Swapping side chains on a minibinder for a Cyanobium cupin protein

The target is a cupin domain-containing protein from an unclassified Cyanobium, or possibly one domain of it: MLVLVAYGAPGLSHPQPAVVPPQEQLNHGQQVTVTKGVLAVKRLGGQPLGPDFPTLRGRELRLRELTIAPGGSIALHRHDQRPGVAYVLEGTMTERRGPGFVPQVIHTGEAAFEGSGVSHWWRNEGTTPARALVVDIVPLETP

The starting minibinder is: MSIADQLRASVAAGLLDIFDDRMIDEFVDSLSLDEVRELRRALAEIARGSKPLDRDQRVAFRRVRRKVEARLRQ

Predicted structure:
């Protein structure tokens, strides 16, 4: 689990990687987030990267579309070796990104980039469904 | 919410794979053996279910199961 490090993300910020704390540290004074209200996860495609980029053998560029009901959420997680981006197609999603977990609303037409070490959770705090494209580079096979 | 309930919710959502390998390893390592046994039971129930996991979830599911079994062999 993520060790919560509380410090903000200023307007000229550079994201710092966050360490996912042990389970007991997340439960101390913090609410544990859960994944709920996910109406759809639609895989739109994927592209193995090895043929064009040998150093990325065993990895795939993946595209999915997520639909999140009002009040729905995506549990706290960390991107260790899974860089990605979430682009909001419809509605809004509120991201709470470590170390400060300050809420940031990602509006239609905006994106959140997920570099190495990003730790975050999401909630649709709007009143209508949110739709987002999620692109990430993922392993094709587990170690 | 129990650890088993968290697993079931992630599987039902189709987003178990948001937890990458290192996060899974750290998470399972942090559990008590009783919690690991509870998680093993939940994994078995999911595996017996009629709805097959999609490819994106199968990788993460197998990682969790492998780590759970490794914890219980020690």
């Amino acid at each position: 689990m993520l060790v919560l490090v509380a410090y903000g993300a200023p307007g000229l910020s550079h994201p710092q990687p966050a360490v996912v704390p042990p389970q007991e540290q997340l439960n101390h004074g913090q609410q544990v987030t859960v994944t709920k209200g996910v109406l759809a996860v639609k895989r739109l495609g994927g592209q193995p990267l090895g043929p064009d980029f040998p150093t990325l053998r065993g990895r795939e560029l993946r595209l999915r579309e997520l639909t999140i009901a009002p009040g729905g959420s995506i549990a706290l997680h960390r991107h260790d070796q899974r860089p990605g981006v979430a682009y909001v197609l419809e509605g809004t999603m509120t991201e709470r990104r470590g170390p400060g977990f300050v809420p940031q609303v990602i509006h239609t037409g905006e994106a959140a980039f997920e570099g190495s070490g990003v730790s975050h959770w999401w909630r649709n705090e709007g009143t209508t469904p949110a739709r987002a494209l999620v692109v990430d580079i993922v392993p094709l096979e587990t170690p | 919410m129990s650890i088993a309930d968290q697993l079931r919710a992630s599987v039902a959502a189709g987003l178990l794979d948001i937890f990458d390998d290192r996060m899974i390893d750290e998470f399972v390592d942090s559990l008590s053996l009783d919690e690991v046994r509870e998680l093993r039971r939940a994994l078995a129930e999911i595996a017996r279910g009629s709805k097959p996991l999609d490819r994106d979830q199968r990788v993460a599911f197998r990682r969790v199961r492998r780590k759970v079994e490794a914890r219980l062999r020690q």

All structures and binding outcomes here are computed predictions, not measurements.

If I introduce Gly14Val + Leu15Gln + Arg22Tyr + Arg66Phe into the starting binder, our first reference, does binding go down? In a binder loop, Gly14 grazes the target and Leu15 nestles against target Val38, Val41, Leu66 and Ile74. Binder Arg22, in helix 2, rests on target Asp80 near Arg78, while binder Arg66, in helix 4, has no steady contact. Yes, predicted binding drops sharply, and the mutant cannot be placed reliably. Putting polar glutamine on a hydrophobic patch is a plausible cause, but any of the swaps could contribute.

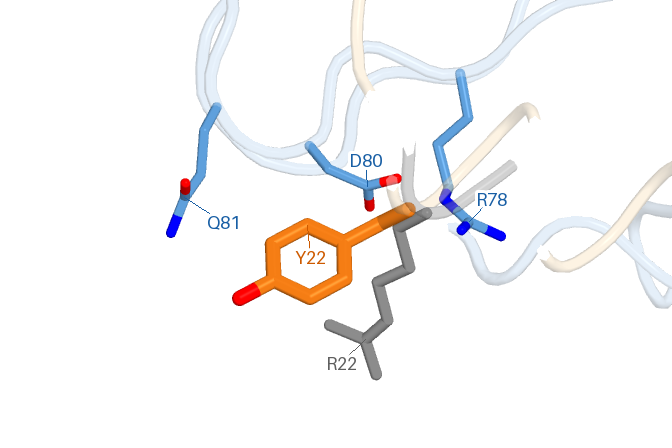
Arg22Tyr is overlaid on the reference pose near target Arg78, Asp80 and Gln81, with the old side chain gray, the new one orange and target residues blue. These views use one predicted model apiece and draw its polar contacts as dashes; a bond that most other predictions lack is treated as absent in the text.

Can you tell whether Gly14Asn + Glu26Tyr + Arg55Gln + Val59Ile affects binding? Gly14 brushes target Val41 and Arg64, Glu26 in helix 2 forms a salt bridge with target Arg78, and loop residue Arg55 lies against target Arg43. Binder Val59, in helix 4, has no regular partner. It seems to: modelled binding is far weaker, with no dependable pose. Losing the salt bridge or glycine's backbone freedom might be responsible.

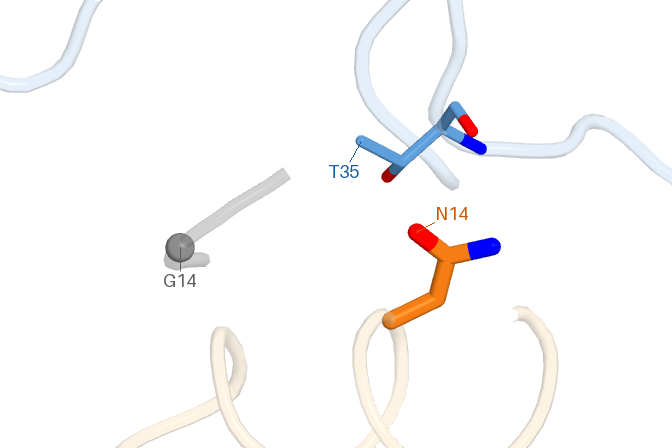
Gly14Asn is laid onto the reference pose beside target Thr35.

Does Arg22Tyr alone make a better binder? The arginine touches target Asp80 but sits near the like charge of target Arg78. No, the prediction is a far worse one, again without a trustworthy pose. This swap could therefore account for the first mutant's result, though that does not clear its companions.

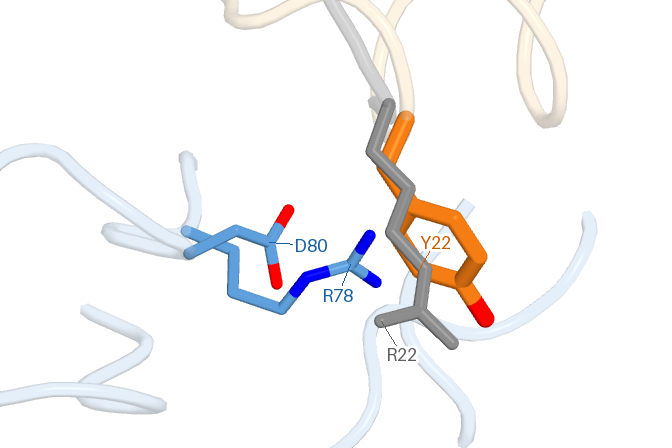
Arg22Tyr is overlaid on the reference pose with target Arg78 and Asp80.

Binder Asp20, in the loop before helix 2, hydrogen bonds to the backbone of target Asp80, close to that residue's negative charge. If I introduce Asp20Glu, does binding go down? No, it is predicted to go up. Glu20 lies along target Asp80, Gln81 and Arg82 and hydrogen bonds to the backbone of each. Its extra methylene probably lets the carboxylate reach these backbone NH groups, outweighing the nearby like charge. This mutant becomes the reference.

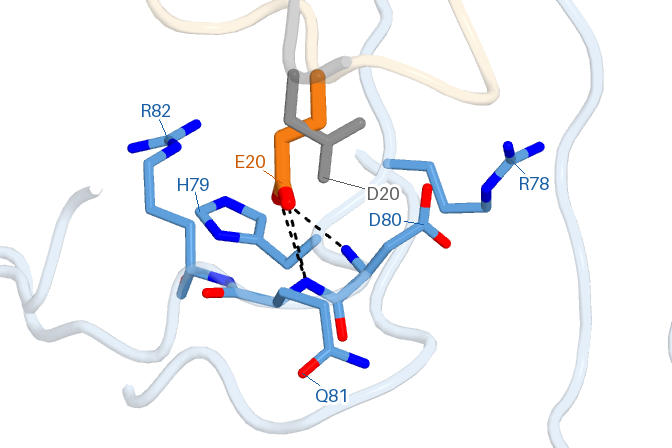
Asp20Glu is shown against the target stretch from Arg78 to Arg82.

Would you say Glu20Ala, at the residue making those backbone bonds, affects binding? It seems to: computed binding weakens greatly. Alanine still touches target Asp80, but the hydrogen bonds are gone. With nothing else swapped, this suggests that the glutamate side chain is a major anchor, and the reference keeps it.

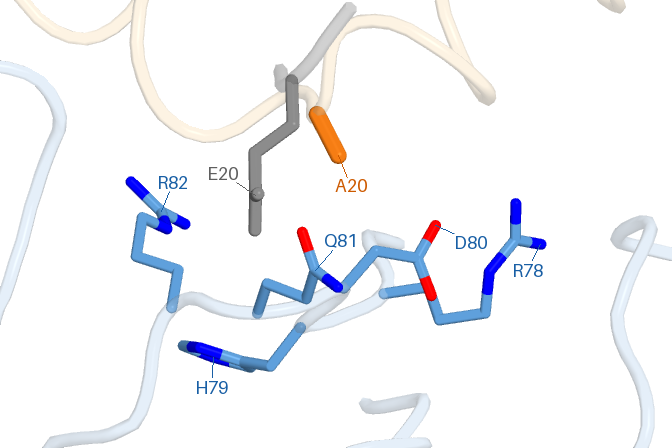
Glu20Ala appears beside target Asp80, Gln81 and Arg82.

Does Met23His + Phe27Leu + Asp56Thr + Arg58Gln make a better binder? In helix 2, Met23 leans on target His77, while binder Phe27 has no steady contact. Binder loop residue Asp56 forms salt bridges with target Arg43 and Arg62, and binder Arg58 in helix 4 pairs with target Glu141. No, it is expected to be far worse. The binder shifts, and although His23 still meets target His77, positions 56 and 58 lose their salt bridges. That loss is a likely contributor, though it is not tested separately.

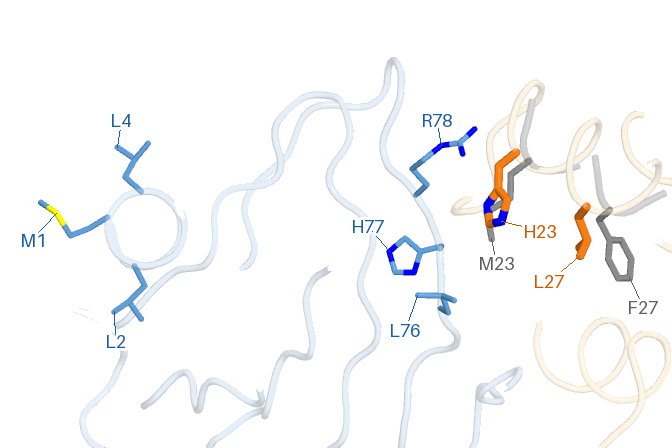
Met23His and Phe27Leu are drawn with target Leu76, His77 and Arg78.

Ile3, early in binder helix 1, makes no lasting contact with the target. If I introduce Ile3Pro, does binding go down? No, the prediction holds steady, and the reference stays. Proline also makes no steady contact, and is probably tolerated because a helix's first turn does not need its missing backbone NH.

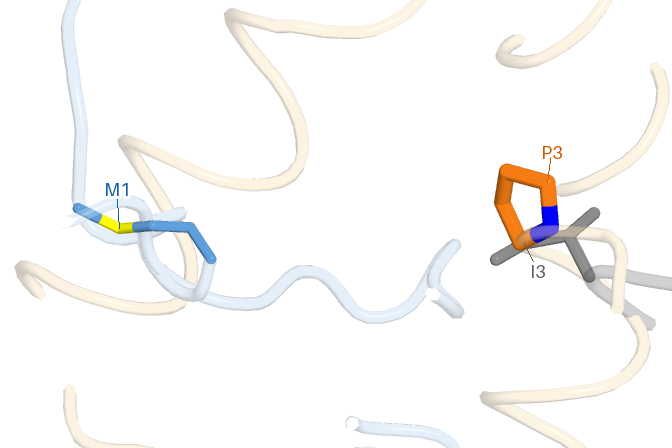
Ile3Pro is shown with target Met1.

The binder's own Arg62, in helix 4, forms a salt bridge with target Glu141 and a hydrogen bond to the backbone of target Thr142. Does Arg62Leu affect binding? It doesn't appear to in the model, so the swap is not kept. Leucine only grazes target Glu141, which suggests that these polar contacts add little, perhaps because water competes for them.

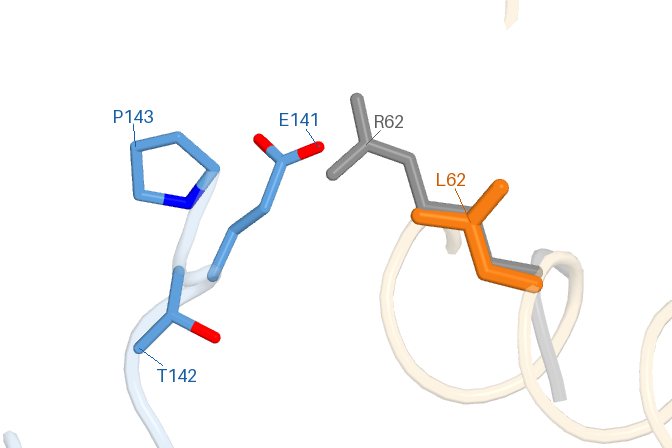
Binder Arg62Leu sits beside target Glu141, Thr142 and Pro143.

Does Ile18Met make a better binder? This loop isoleucine presses on target His77, and its backbone hydrogen bonds to target Arg82. No, it is predicted to make a worse one. Methionine keeps both contacts and also reaches target Ile74 and Ala75, so the contacts do not explain the decline. Branched isoleucine may hold the loop in shape better than a flexible chain.

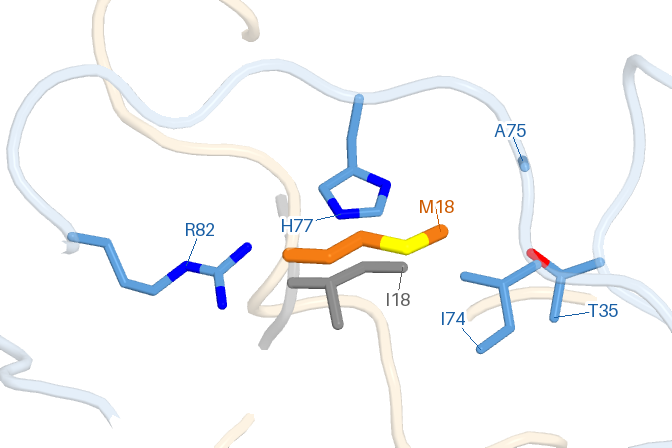
Ile18Met is shown among target Ile74, Ala75, His77 and Arg82.

If I introduce Ile18Tyr at that same spot against target His77, does binding go down? Yes, computed binding drops a long way. Tyrosine touches target Ile74, His77 and Arg82, but the binder moves and the backbone hydrogen bond disappears. The ring may be too bulky to fit with the loop in place. Ile18 stays.

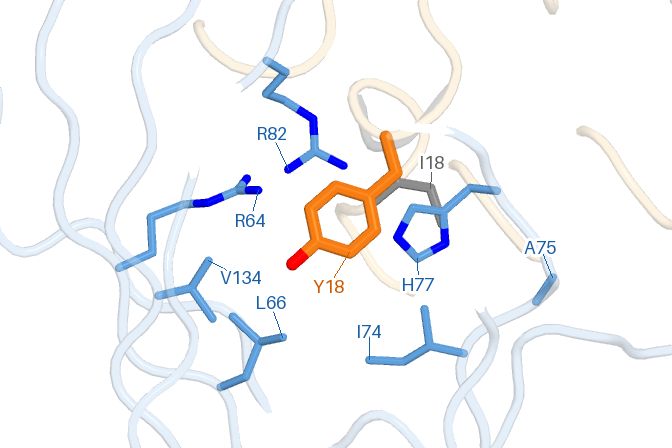
Ile18Tyr is drawn with target residues including Ile74, His77 and Arg82.

In the current reference, binder Arg22 lies near the positive charge of target Arg78. Can you tell whether Arg22Lys affects binding? It doesn't appear to: the prediction is about the same, and arginine stays. Lysine only skims target Arg78 and Asp80. Given the earlier tyrosine result, this position may prefer a flexible, positive side chain without needing arginine specifically.

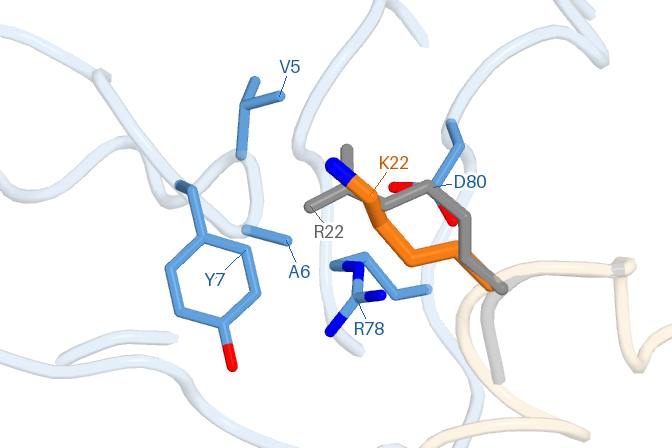
Arg22Lys appears near target Arg78 and Asp80.

Does Phe19Tyr + Glu20Asp + Met23Glu + Gln57Asn make a better binder? Loop residue Phe19 and helical Met23 both touch target His77, binder Glu20 grips the target backbone from Asp80 to Arg82, and binder loop residue Gln57 has no steady partner. No, the modelled result is worse. Tyr19 and Glu23 keep contact with target His77, and Glu23 bonds to the backbone of target Arg78, but Asp20 no longer bonds to target Arg82. The shorter acid is the natural suspect, since glutamate beat it in a single swap.

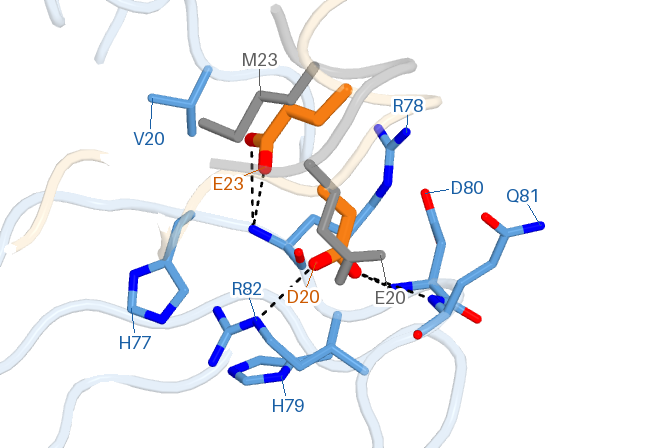
Glu20Asp and Met23Glu are shown along the target stretch from His77 to Arg82.

If I introduce Met23Tyr, replacing the methionine that rests on target His77, does binding go down? Yes, it is predicted to drop. Tyrosine contacts target His77 and Arg78 and hydrogen bonds to the backbone of target Leu76, but binder Arg58 loses its hold on target Glu141. Accommodating the ring may cost more elsewhere than it gains locally.

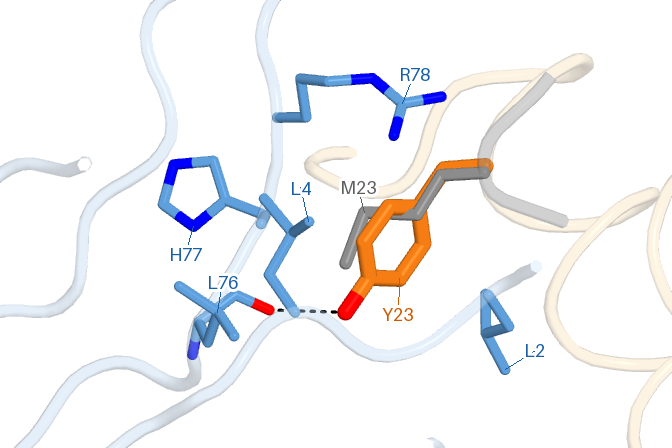
Met23Tyr is drawn beside target Leu76, His77 and Arg78.

Binder Asp56 pairs with target Arg43 and Arg62, near the like charge of target Glu60. Would you say Asp56Glu affects binding? It seems to: computed binding weakens. The salt bridges survive, but binder Arg55 and Arg58 no longer sit snugly against target Arg43 and Glu141, respectively. Aspartate already reaches its partners, so extra length may simply displace its neighbours.

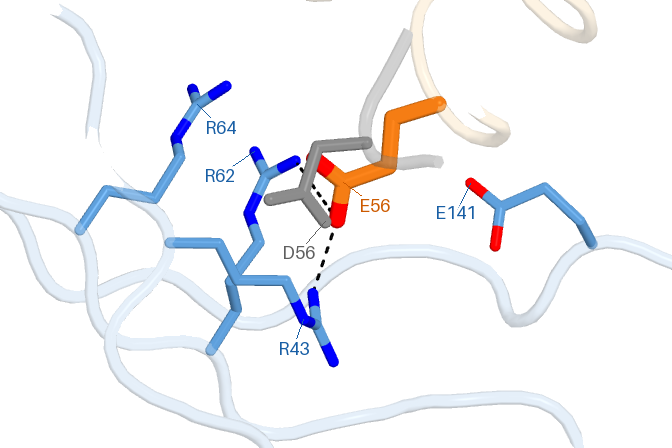
Asp56Glu is shown with target Arg43, Arg62, Arg64 and Glu141.

Does Ala9Phe make a better binder? This alanine in helix 1 makes only glancing contact with target Thr35. No, the prediction is far worse. Phenylalanine settles against target Val34 and the binder shifts, probably because the original arrangement has no room for a large ring.

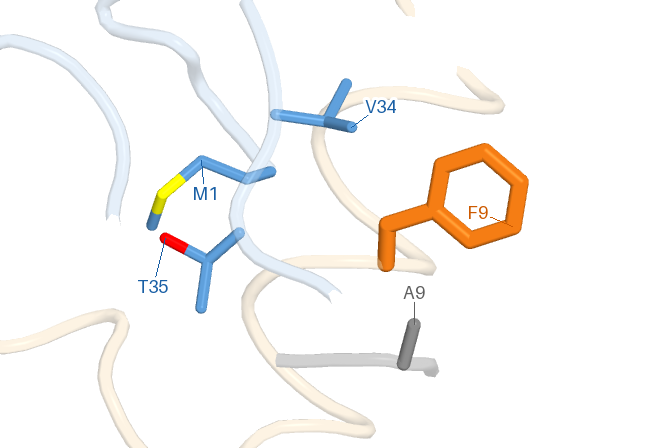
Ala9Phe appears beside target Val34 and Thr35.

If I introduce Met23Glu + Gly49Ala + Gln57Asn + Val59Ala, does binding go down? In the reference, Met23 touches target His77 and binder Val59 touches target Glu141, while binder loop residues Gly49 and Gln57 make no steady contact. No, predicted binding goes up, and this mutant becomes the reference. Glu23 stays against target His77 and adds a hydrogen bond to the backbone of target Arg78. Binder Ala59 only brushes target Glu141, and the two loop swaps gain no partners. The new bond is an appealing explanation, but no mutant isolates it, and Met23Glu and Gln57Asn also appeared in a losing combination that shortened Glu20.

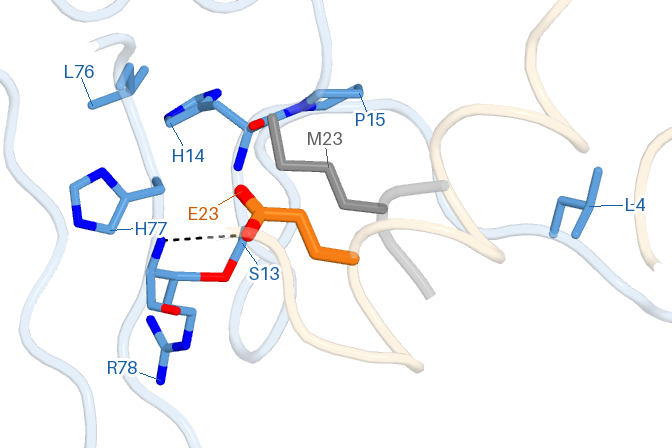
Met23Glu is shown with target Leu76, His77 and Arg78.

Can you tell whether Met1Val + Glu20Pro + Val36Ala + Val64Leu affects binding? The binder's Met1 rests on target Val34, and its Glu20 holds the target backbone from Asp80 to Arg82. Binder Val36 and Val64, in helices 3 and 4, have no regular target contact. It seems to: modelled binding weakens severely. The pose moves, Val1 loses contact, and Pro20 touches target Arg78 and Asp80 without hydrogen bonding. Losing those bonds probably matters, as it seemed to with Glu20Ala, though the other swaps may add to the damage.

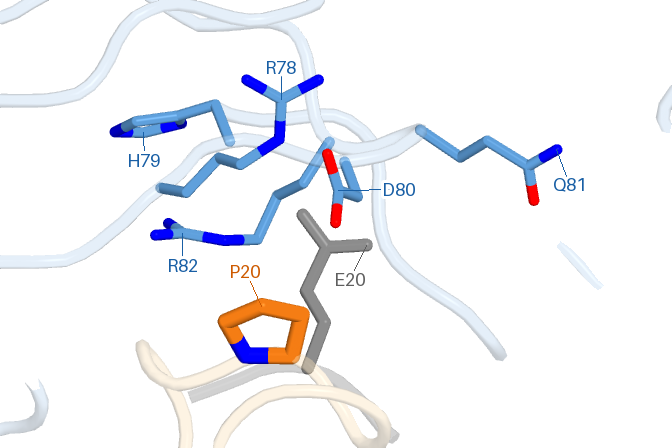
Glu20Pro is drawn against the target stretch from Arg78 to Arg82.

Does Glu20Asn + Glu23Met + Asn57Gln + Arg63Phe make a better binder? Both glutamates hydrogen bond to the target backbone, whereas Asn57 in its loop and Arg63 in helix 4 have no steady partners. No, it is expected to be far worse. The binder shifts, Asn20 bonds to the backbone of target Arg78 instead, and Met23 merely rests on target His77 and Arg78. Binder Ile18 also loses its bond to target Arg82. This again fits an anchoring role for Glu20, without isolating it.

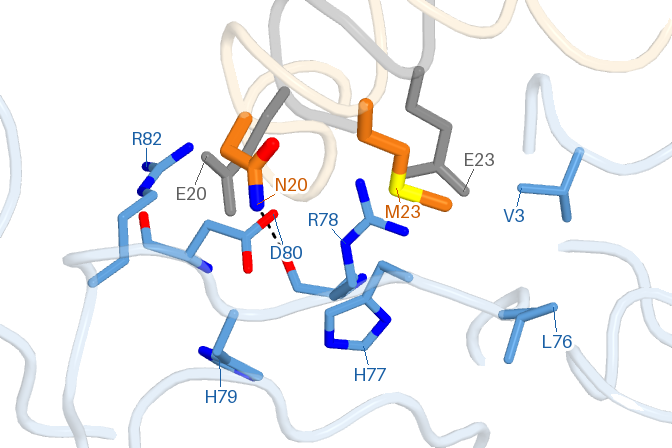
Glu20Asn and Glu23Met are shown near target His77, Arg78, Asp80 and Arg82.

The best design overall carries Asp20Glu + Met23Glu + Gly49Ala + Gln57Asn + Val59Ala. It is predicted to bind far better than the start, with a confidently modelled interface.

Its sequence is: MSIADQLRASVAAGLLDIFEDREIDEFVDSLSLDEVRELRRALAEIARASKPLDRDNRAAFRRVRRKVEARLRQ

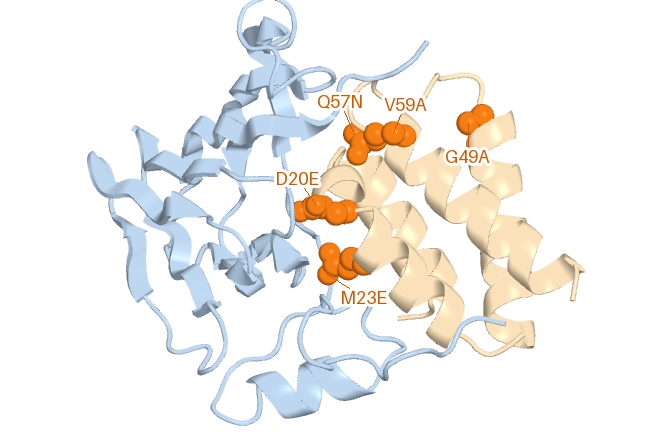
The final complex shows the target in pale blue and the binder in pale orange, with side chains that differ from the start as orange spheres.

What the predictions favor most clearly is glutamate at binder position 20, long enough to hydrogen bond along the backbone of target Asp80, Gln81 and Arg82. Beside it, binder Ile18, Phe19 and Glu23 gather around target His77. Isoleucine beats methionine and tyrosine at 18, while glutamate at 23 has support only as part of a combination.

The favored design also meets target arginines with acids: binder Asp17 pairs with target Arg62 and Arg64, and binder Asp56, better short than long, with target Arg43 and Arg62. Binder Leu15 covers the hydrophobic patch of target Val38, Val41, Leu66 and Ile74. Neither Asp17 nor Leu15 is tested alone, so their roles rest mainly on the modelled contacts.

The predictions argue against shortening Glu20, lengthening Asp56, or placing large aromatic rings at binder positions 9, 18, 22 and 23. They tolerate proline at 3, lysine at 22 and leucine at 62. Overall, they favor side chains sized to reach their partners without moving the binder, even when a bulkier one would touch more of the target.